Tuning a two-helix minibinder against an ArsR-type protein

The target is an HTH arsR-type domain-containing protein: MSNLPHRHTRKTEELMDIMPDPKIFEMSTDLFSILSDVSRVRILWLLCHTEDCVANIADAVDMSSPAVSHHLKLLKSANILKYTKKGKEVYYTLADNEKANEVHKIIDTVFHMDCFTDLIP

The starting design is a 68-residue minibinder: GRKAAEAALLRLFVDAIFDVQAERIRRILEEKYGDPARVERLYREQTAITRELHERAFEEYLEKLAAS

This is the structural model for those sequences.
Amino acid sequence: MSNLPHRHTRKTEELMDIMPDPKIFEMSTDLFSILSDVSRVRILWLLCHTEDCVANIADAVDMSSPAVSHHLKLLKSANILKYTKKGKEVYYTLADNEKANEVHKIIDTVFHMDCFTDLIP
Amino acid sequence: GRKAAEAALLRLFVDAIFDVQAERIRRILEEKYGDPARVERLYREQTAITRELHERAFEEYLEKLAAS
């Protein structure tokens, strides 16, 4: 059987026009990864409304301080959180950048401030 | 139960993330092109591609949730 010629349904140039900006793909993948963990989402929700240290966050979400610290470091490395030293304590809050602002908007949209209690023990 | 609540929450996140990205797609296109008709055509096509990406991610997460 001879090889059949391939026909593309669209030109490469046309496909390049309809492909979203690479930043869209990067942000979508990153946001899904970050927001797919319930514990991390609970921590993010708290930090959308306040700043706090590891110990207080751990108490609020009923997790160990090492487990909370892990999530906070992950979120900081993803440029979603920042921290400030206040005396001997390190306080975390949302970073002031587009990605963190979008995370805040997503959290506000999903939870509408008061309708997610079934997901928080 | 808990898995059902987590699946419902995930659907809300998928939709919210898509809405944010759709708004960003429009802004990028409006900065790049002056022709409103071209912007609207590309917006429809680019958001369709983006929605498909988000739905695949949703399905993958649901499979992991069901397995846990």
């Amino acid at each position: 059987m001879s090889n059949l010629p391939h026909r593309h349904t669209r030109k490469t140039e046309e496909l390049m026009d309809i492909m979203p900006d690479p930043k869209i793909f990067e942000m979508s993948t990153d946001l899904f990864s970050i927001l797919s963990d319930v514990s991390r989402v609970r921590i993010l929700w708290l930090l959308c409304h306040t700043e706090d240290c590891v110990a207080n966050i751990a108490d609020a979400v009923d997790m160990s301080s090492p487990a909370v610290s892990h999530h906070l470091k992950l979120l900081k490395s993803a440029n979603i959180l920042k921290y400030t030293k206040k005396g001997k304590e390190v306080y975390y809050t949302l970073a002031d950048n587009e990605k963190a602002n979008e995370v805040h908007k997503i959290i506000d949209t999903v939870f509408h401030m008061d309708c997610f209690t079934d997901l928080i023990p | 139960g808990r898995k059902a609540a987590e699946a419902a929450l995930l659907r809300l996140f998928v939709d919210a993330i898509f809405d944010v990205q759709a708004e960003r797609i429009r802004r990028i296109l409006e900065e790049k092109y002056g022709d409103p008709a071209r912007v609207e055509r590309l917006y429809r096509e680019q958001t369709a591609i983006t929605r498909e990406l988000h739905e695949r991610a949703f399905e993958e997460y649901l499979e992991k949730l069901a397995a846990s």

The site is mostly helical, with a hydrophobic surface that includes target residues Phe25, Phe32, Leu35, Ile106 and Val110. The binder's first helix lies across it and reaches the target's charged Glu98, Glu102 and Lys105. The second helix runs from around target Asp17 to Ser36.

All structures and binding outcomes here are computed, not measured. Each variant is compared with the parent, meaning the best design so far, and mutations are always in the binder.

Binder Ile28 rests against target Asp21 and Ile24, while binder Gln46 hydrogen bonds to the backbone of target Asp17 and Met19. What does mutating Ile28 to Trp and Gln46 to Asp do to affinity? It sharply reduces predicted affinity. No reliable bound structure emerges, but Asp is shorter than Gln and lacks its hydrogen bond donor, so it may fail to hold that backbone.

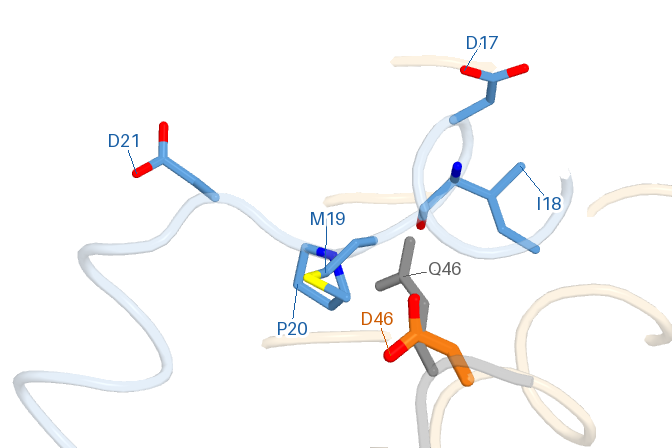
Gln46 to Asp, with the old side chain in gray, the new one in orange and target residues Asp17 through Asp21 in blue. Each close-up shows one of several predicted models, with close polar atoms joined by dashes; the text goes by what most predictions agree on, which may be fewer bonds.

Binder Arg24 forms salt bridges with target Glu98 and Glu102, and binder Glu45 touches target Ile18. Is it true that the variant with Arg24 to Tyr and Glu45 to Asp binds more poorly than the parent? Yes, it is predicted to. Its placement is uncertain, though losing a positive charge beside the target's glutamates is a plausible cost.

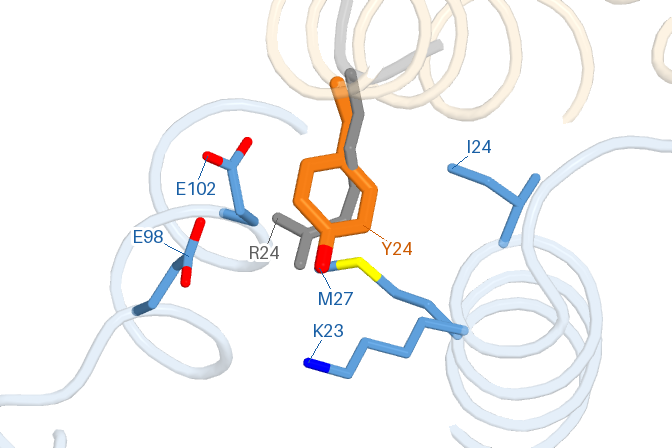
Arg24 to Tyr, near target Ile24, Met27, Glu98 and Glu102.

Binder Ile28, late in the first helix, sits against target Asp21 and Ile24. Does the Ile28 to Gln variant bind more tightly than the parent? Yes, predicted binding is tighter, and this becomes the parent. Gln only grazes those residues, while new contacts appear elsewhere, including binder Ile49 with target Met19. A polar amide may suit the neighboring aspartate, but the local contacts do not clearly explain the gain.

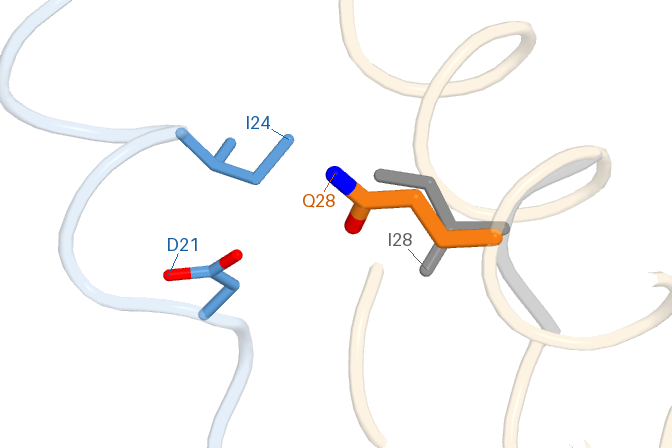
Ile28 to Gln, beside target Asp21 and Ile24.

In this parent, binder Leu9 lies against target Phe116 and Leu119, and binder Gln46 keeps its backbone hydrogen bonds. Is the binder worse after Leu9 to Glu and Gln46 to Ile? Yes, it is predicted to bind far worse. The complex cannot be modelled with confidence. Glu brings charge to a greasy patch and the Ile side chain cannot hydrogen bond, so either could be responsible.

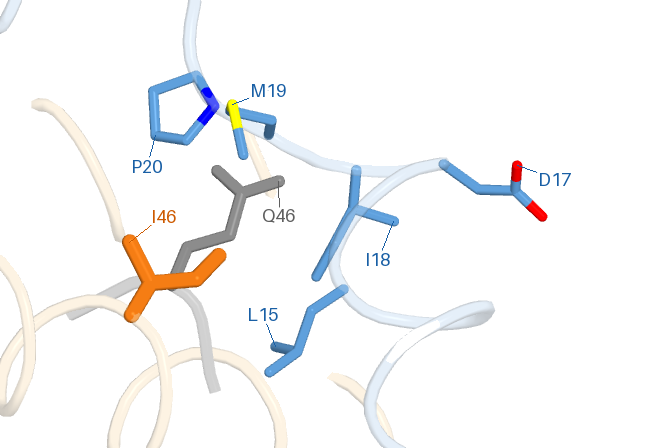
Gln46 to Ile, with target Leu15 and Asp17 through Pro20.

On the second helix, Gln46 also nestles against target Ile18, Met19 and Pro20, and binder Leu53 meets target Phe25. What do Gln46 to Phe and Leu53 to Ala do to affinity? They greatly reduce it in the prediction. There is no dependable structure to inspect, but Phe gives up the amide and Ala probably leaves a gap over the target's ring.

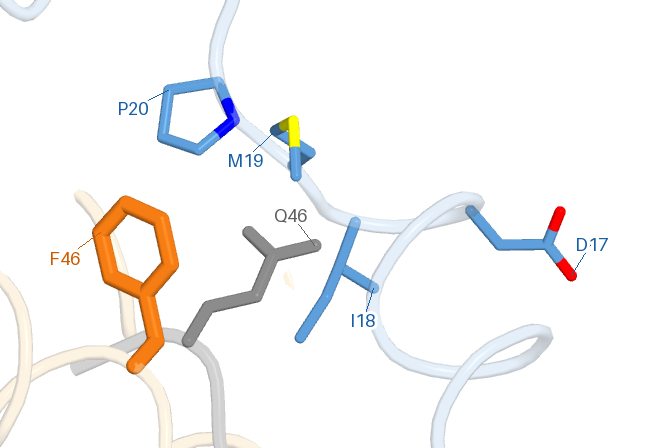
Gln46 to Phe, with target Asp17, Ile18, Met19 and Pro20.

Binder Gln21 hydrogen bonds to target Ser28 and the backbone of target Ile24, one turn from the salt bridges of binder Arg24. Is it true that Gln21 to Pro with Arg24 to Leu weakens binding? Yes, computed binding is much weaker. How this variant would sit is unclear. Both polar side chains are gone, and proline may also distort the first helix.

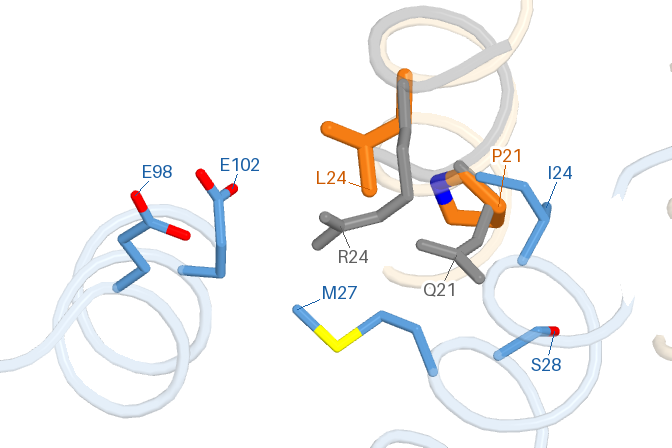
Arg24 to Leu and Gln21 to Pro, near target Ile24, Ser28, Glu98 and Glu102.

Binder Phe13 sits among target Leu35, Val41, Ile106, Ile107 and Val110, while binder Leu53 touches target Phe25. Does the variant with Phe13 to Leu and Leu53 to Phe bind more tightly? Yes, it is predicted to bind far more tightly, and both mutations carry forward. Leu13 keeps target Leu35 and Val110, and Phe53 spans target Phe25, Ser28 and Phe32. A ring bridging the target's aromatics could explain the gain, though Leu13 may also fit more comfortably.

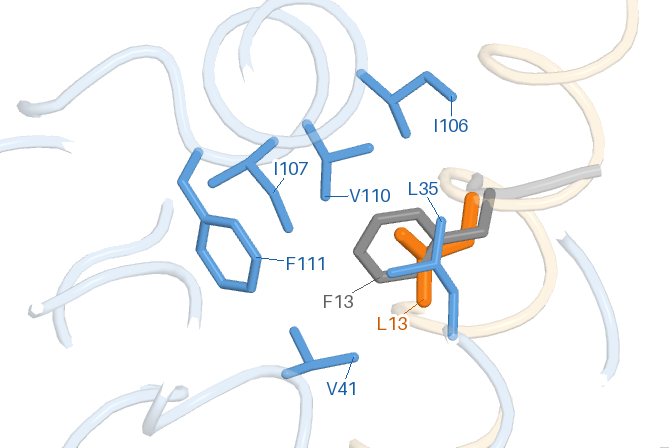
Phe13 to Leu, among target Leu35, Val41, Ile106, Ile107, Val110 and Phe111.

Binder Leu42 leans on target Asp17 and Ile18, and binder Ala57 on target Phe32. Is the binder worse after Leu42 to Met and Ala57 to Gln? Yes, its predicted binding is worse. Met42 loses target Ile18. Gln57 still touches target Phe32, but binder Phe53 no longer does, perhaps because its larger neighbor crowds that ring.

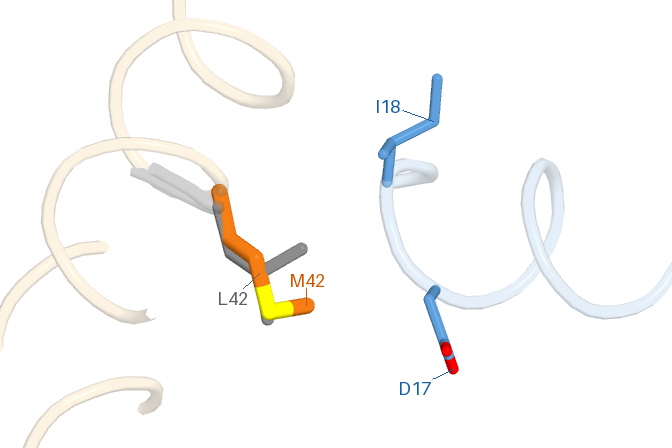
Leu42 to Met, beside target Asp17 and Ile18.

Binder Val14 and His54 approach target Phe32 from different helices, and His54 also hydrogen bonds to target Ser28. What do Val14 to Met and His54 to Leu do to affinity? They lower predicted affinity steeply. Met14 finds no lasting contact, and Leu54 touches the serine without a hydrogen bond. Both lose target Phe32, as does binder Phe53, suggesting that the packing around it has loosened.

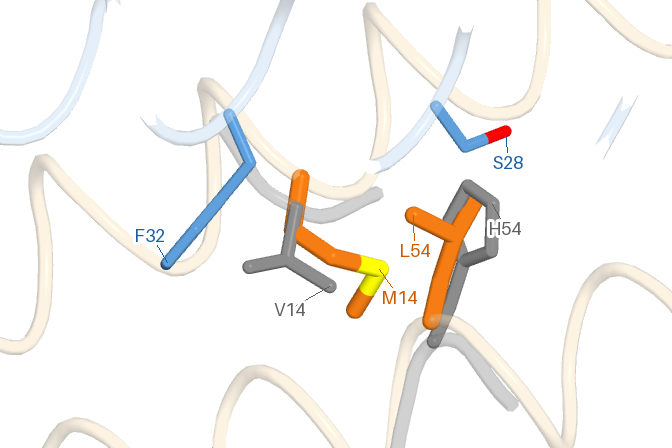
His54 to Leu and Val14 to Met, with target Ser28 and Phe32.

Early in the first helix, Leu10 has no consistent target contact, and Leu12 touches target Val110. Is it true that the variant with Leu10 to Phe and Leu12 to Arg binds more poorly? No, it is predicted to bind more strongly, and it becomes the parent. Phe10 reaches target Phe32, Leu35 and Ser36, while Arg12 retains the valine contact. Binder Arg2 and Leu9 also pick up target Ile120. The added ring likely helps by covering more hydrophobic surface, though this pair cannot separate the effects.

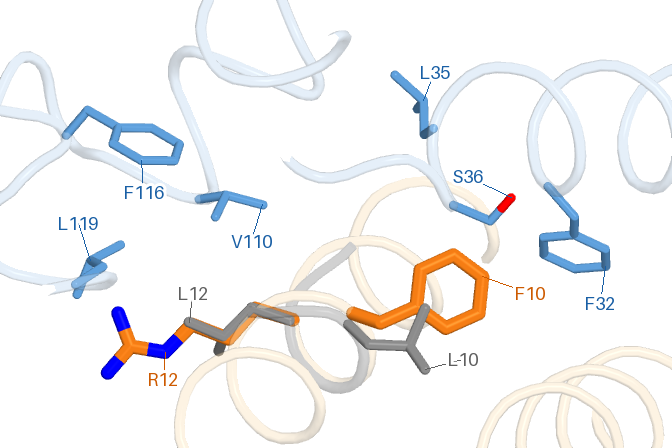
Leu12 to Arg and Leu10 to Phe, near target Phe32, Leu35, Ser36 and Val110.

Binder Phe10 now shares target Phe32 and Leu35 with binder Ile17, which also meets target Leu31 and Ile106. Does the variant with Phe10 to Gln and Ile17 to Lys bind more tightly? No, far less tightly, according to the prediction. No trustworthy binding arrangement is found. Burying a lysine in this oily patch is probably costly, and removing the ring may add to that.

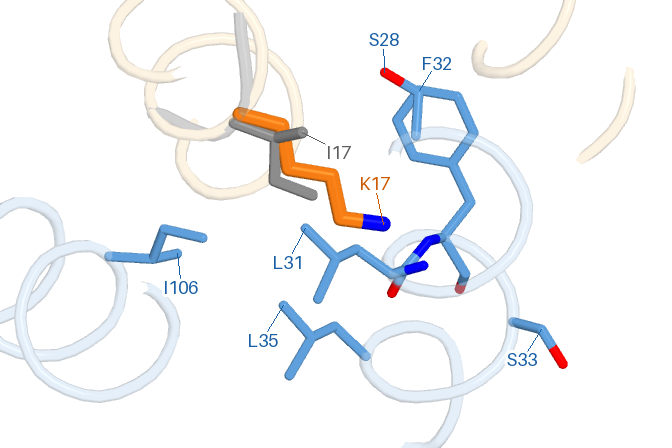
Ile17 to Lys, with the variant laid onto the parent's pose, near target Leu31, Phe32, Leu35 and Ile106.

The parent's Phe10 covers target Phe32, Leu35 and Ser36. Is the binder worse after Phe10 to Ile alone? Yes, it is expected to bind worse. Ile keeps only the serine contact. This single mutation suggests that being hydrophobic is not enough here, and that the ring's reach matters.

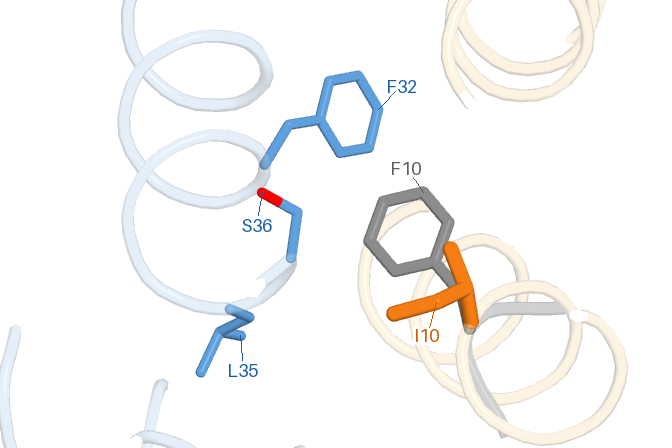
Phe10 to Ile, with target Phe32, Leu35 and Ser36.

Binder Glu23 forms a salt bridge with target Lys105, and in this parent Gln28 hydrogen bonds to target Asp21. What do Glu23 to Leu and Gln28 to Phe do to affinity? They leave predicted affinity about where it is, so the parent stays. Leu23 just brushes the lysine, Phe28 lies against target Asp21 and Ile24, and binder Arg24 loses its bridge to target Glu98. These polar links may be worth little, or the new packing may offset their loss.

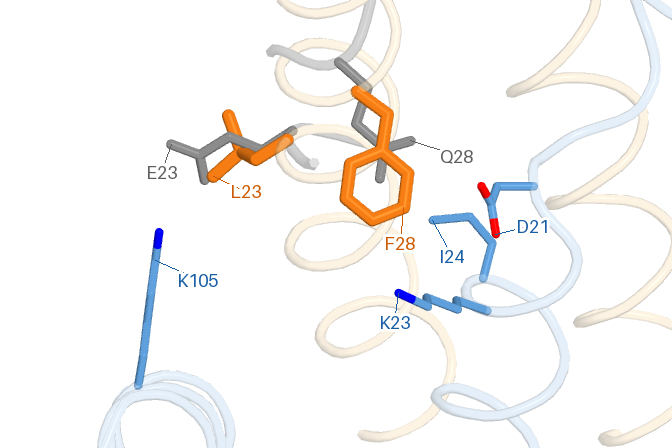
Gln28 to Phe and Glu23 to Leu, near target Asp21, Lys23, Ile24 and Lys105.

Binder Phe53 spans target Phe25, Ser28 and Phe32, and binder Tyr61 rests on target Ser36. Is it true that Phe53 to Val with Tyr61 to Thr weakens binding? Yes, predicted binding falls a long way. Val53 reaches only target Phe25, Thr61 scarcely meets target Ser36, and binder Phe10 loses target Phe32 and Leu35. The shorter, beta-branched side chains probably underfill the interface, and they also suit a helix less well.

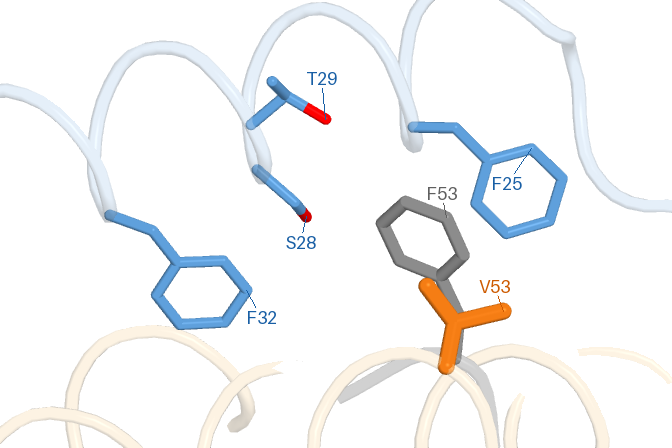
Phe53 to Val, with target Phe25, Ser28, Thr29 and Phe32.

Binder Gln21 hydrogen bonds to target Ser28 and the backbone of target Ile24, a residue that binder Ile25 also touches. Does the variant with Gln21 to Thr and Ile25 to Pro bind more tightly? No, modelled binding is far weaker. Thr21 meets target Met27 and makes neither hydrogen bond, while Pro25 stays against target Ile24. Thr seems too short to stand in for Gln, and proline may strain the helix.

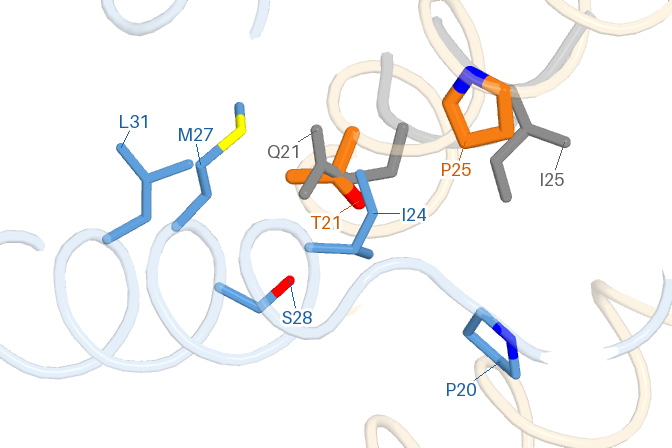
Gln21 to Thr and Ile25 to Pro, near target Ile24, Met27 and Ser28.

Besides forming salt bridges, binder Arg24 lies along target Ile24 and Met27, while binder Gln46 holds the backbone of target Asp17 and Met19. Is the binder worse after Arg24 to Thr and Gln46 to Val? Yes, it is predicted to bind much worse. Thr24 makes only a hydrogen bond to target Glu102, and Val46 skims target Leu15 and Ile18. Both likely lack the length and chemistry of the residues they replace.

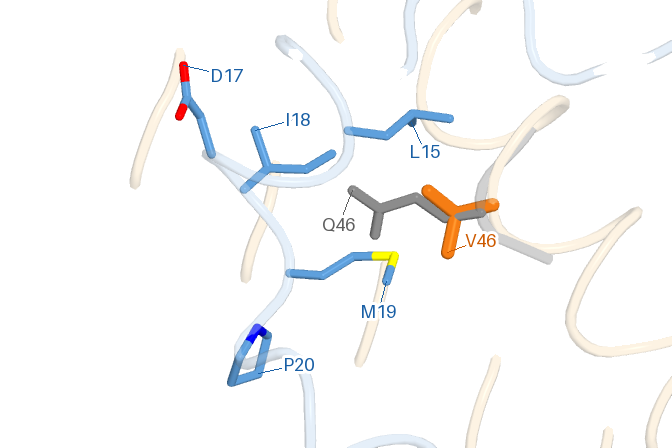
Gln46 to Val, with target Leu15 and Asp17 through Pro20.

Binder Arg12 touches target Val110, far from where binder Gln46 bonds to the target backbone. What do Arg12 to Val and Gln46 to Ile do to affinity? They reduce computed affinity drastically. The variant cannot be placed reliably. Loss of the glutamine's hydrogen bonds would fit the other results at position 46, though Val12 may contribute.

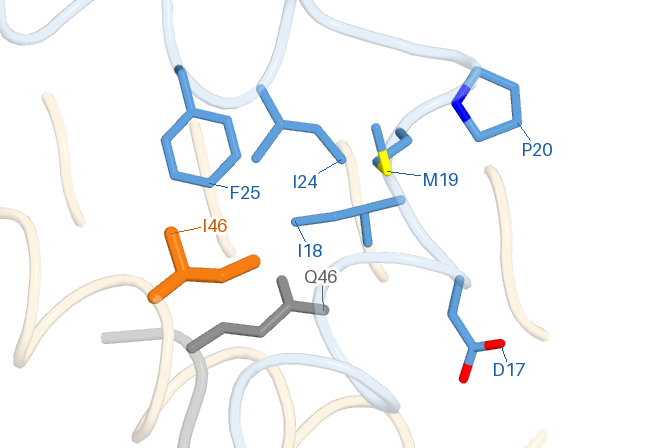
Gln46 to Ile, with target Asp17 through Pro20, Ile24 and Phe25.

The best design overall carries Leu10 to Phe, Leu12 to Arg, Phe13 to Leu, Ile28 to Gln and Leu53 to Phe. It is predicted to bind far better than the start, with a confidently modelled interface.

Its sequence is: GRKAAEAALFRRLVDAIFDVQAERIRRQLEEKYGDPARVERLYREQTAITREFHERAFEEYLEKLAAS

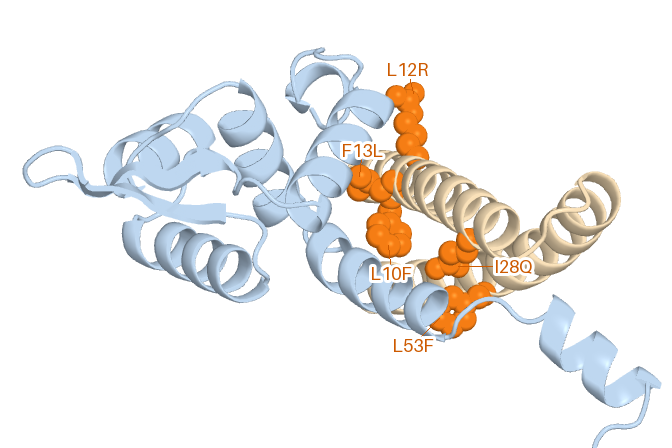
The whole final complex, with the target in pale blue, the binder in pale orange and side chains that differ from the start as orange spheres.

So what does this target want? The predictions favor close hydrophobic cover over target Phe25, Phe32 and Leu35. On the binder, that means aromatic rings at positions 10 and 53, aliphatic Leu13, Val14 and Ile17, and a small Ala57. Of these, only Phe10 is tested alone, so the others are inferred from paired mutations.

Around that core, the predictions favor polar side chains with enough reach: binder Gln21 and His54 for target Ser28, binder Arg24 for target Glu98 and Glu102, and binder Gln46 for the backbone of target Asp17 and Met19. Every variant that replaces Gln46 fares far worse, though each carries a second mutation. Binder positions 23 and 28 look more forgiving, with Gln preferred to Ile at 28. The predictions argue against charges facing the hydrophobic patches, prolines within the first helix, smaller residues in place of the rings at 10 and 53, and giving up the hydrogen bonds at 21, 46 and 54.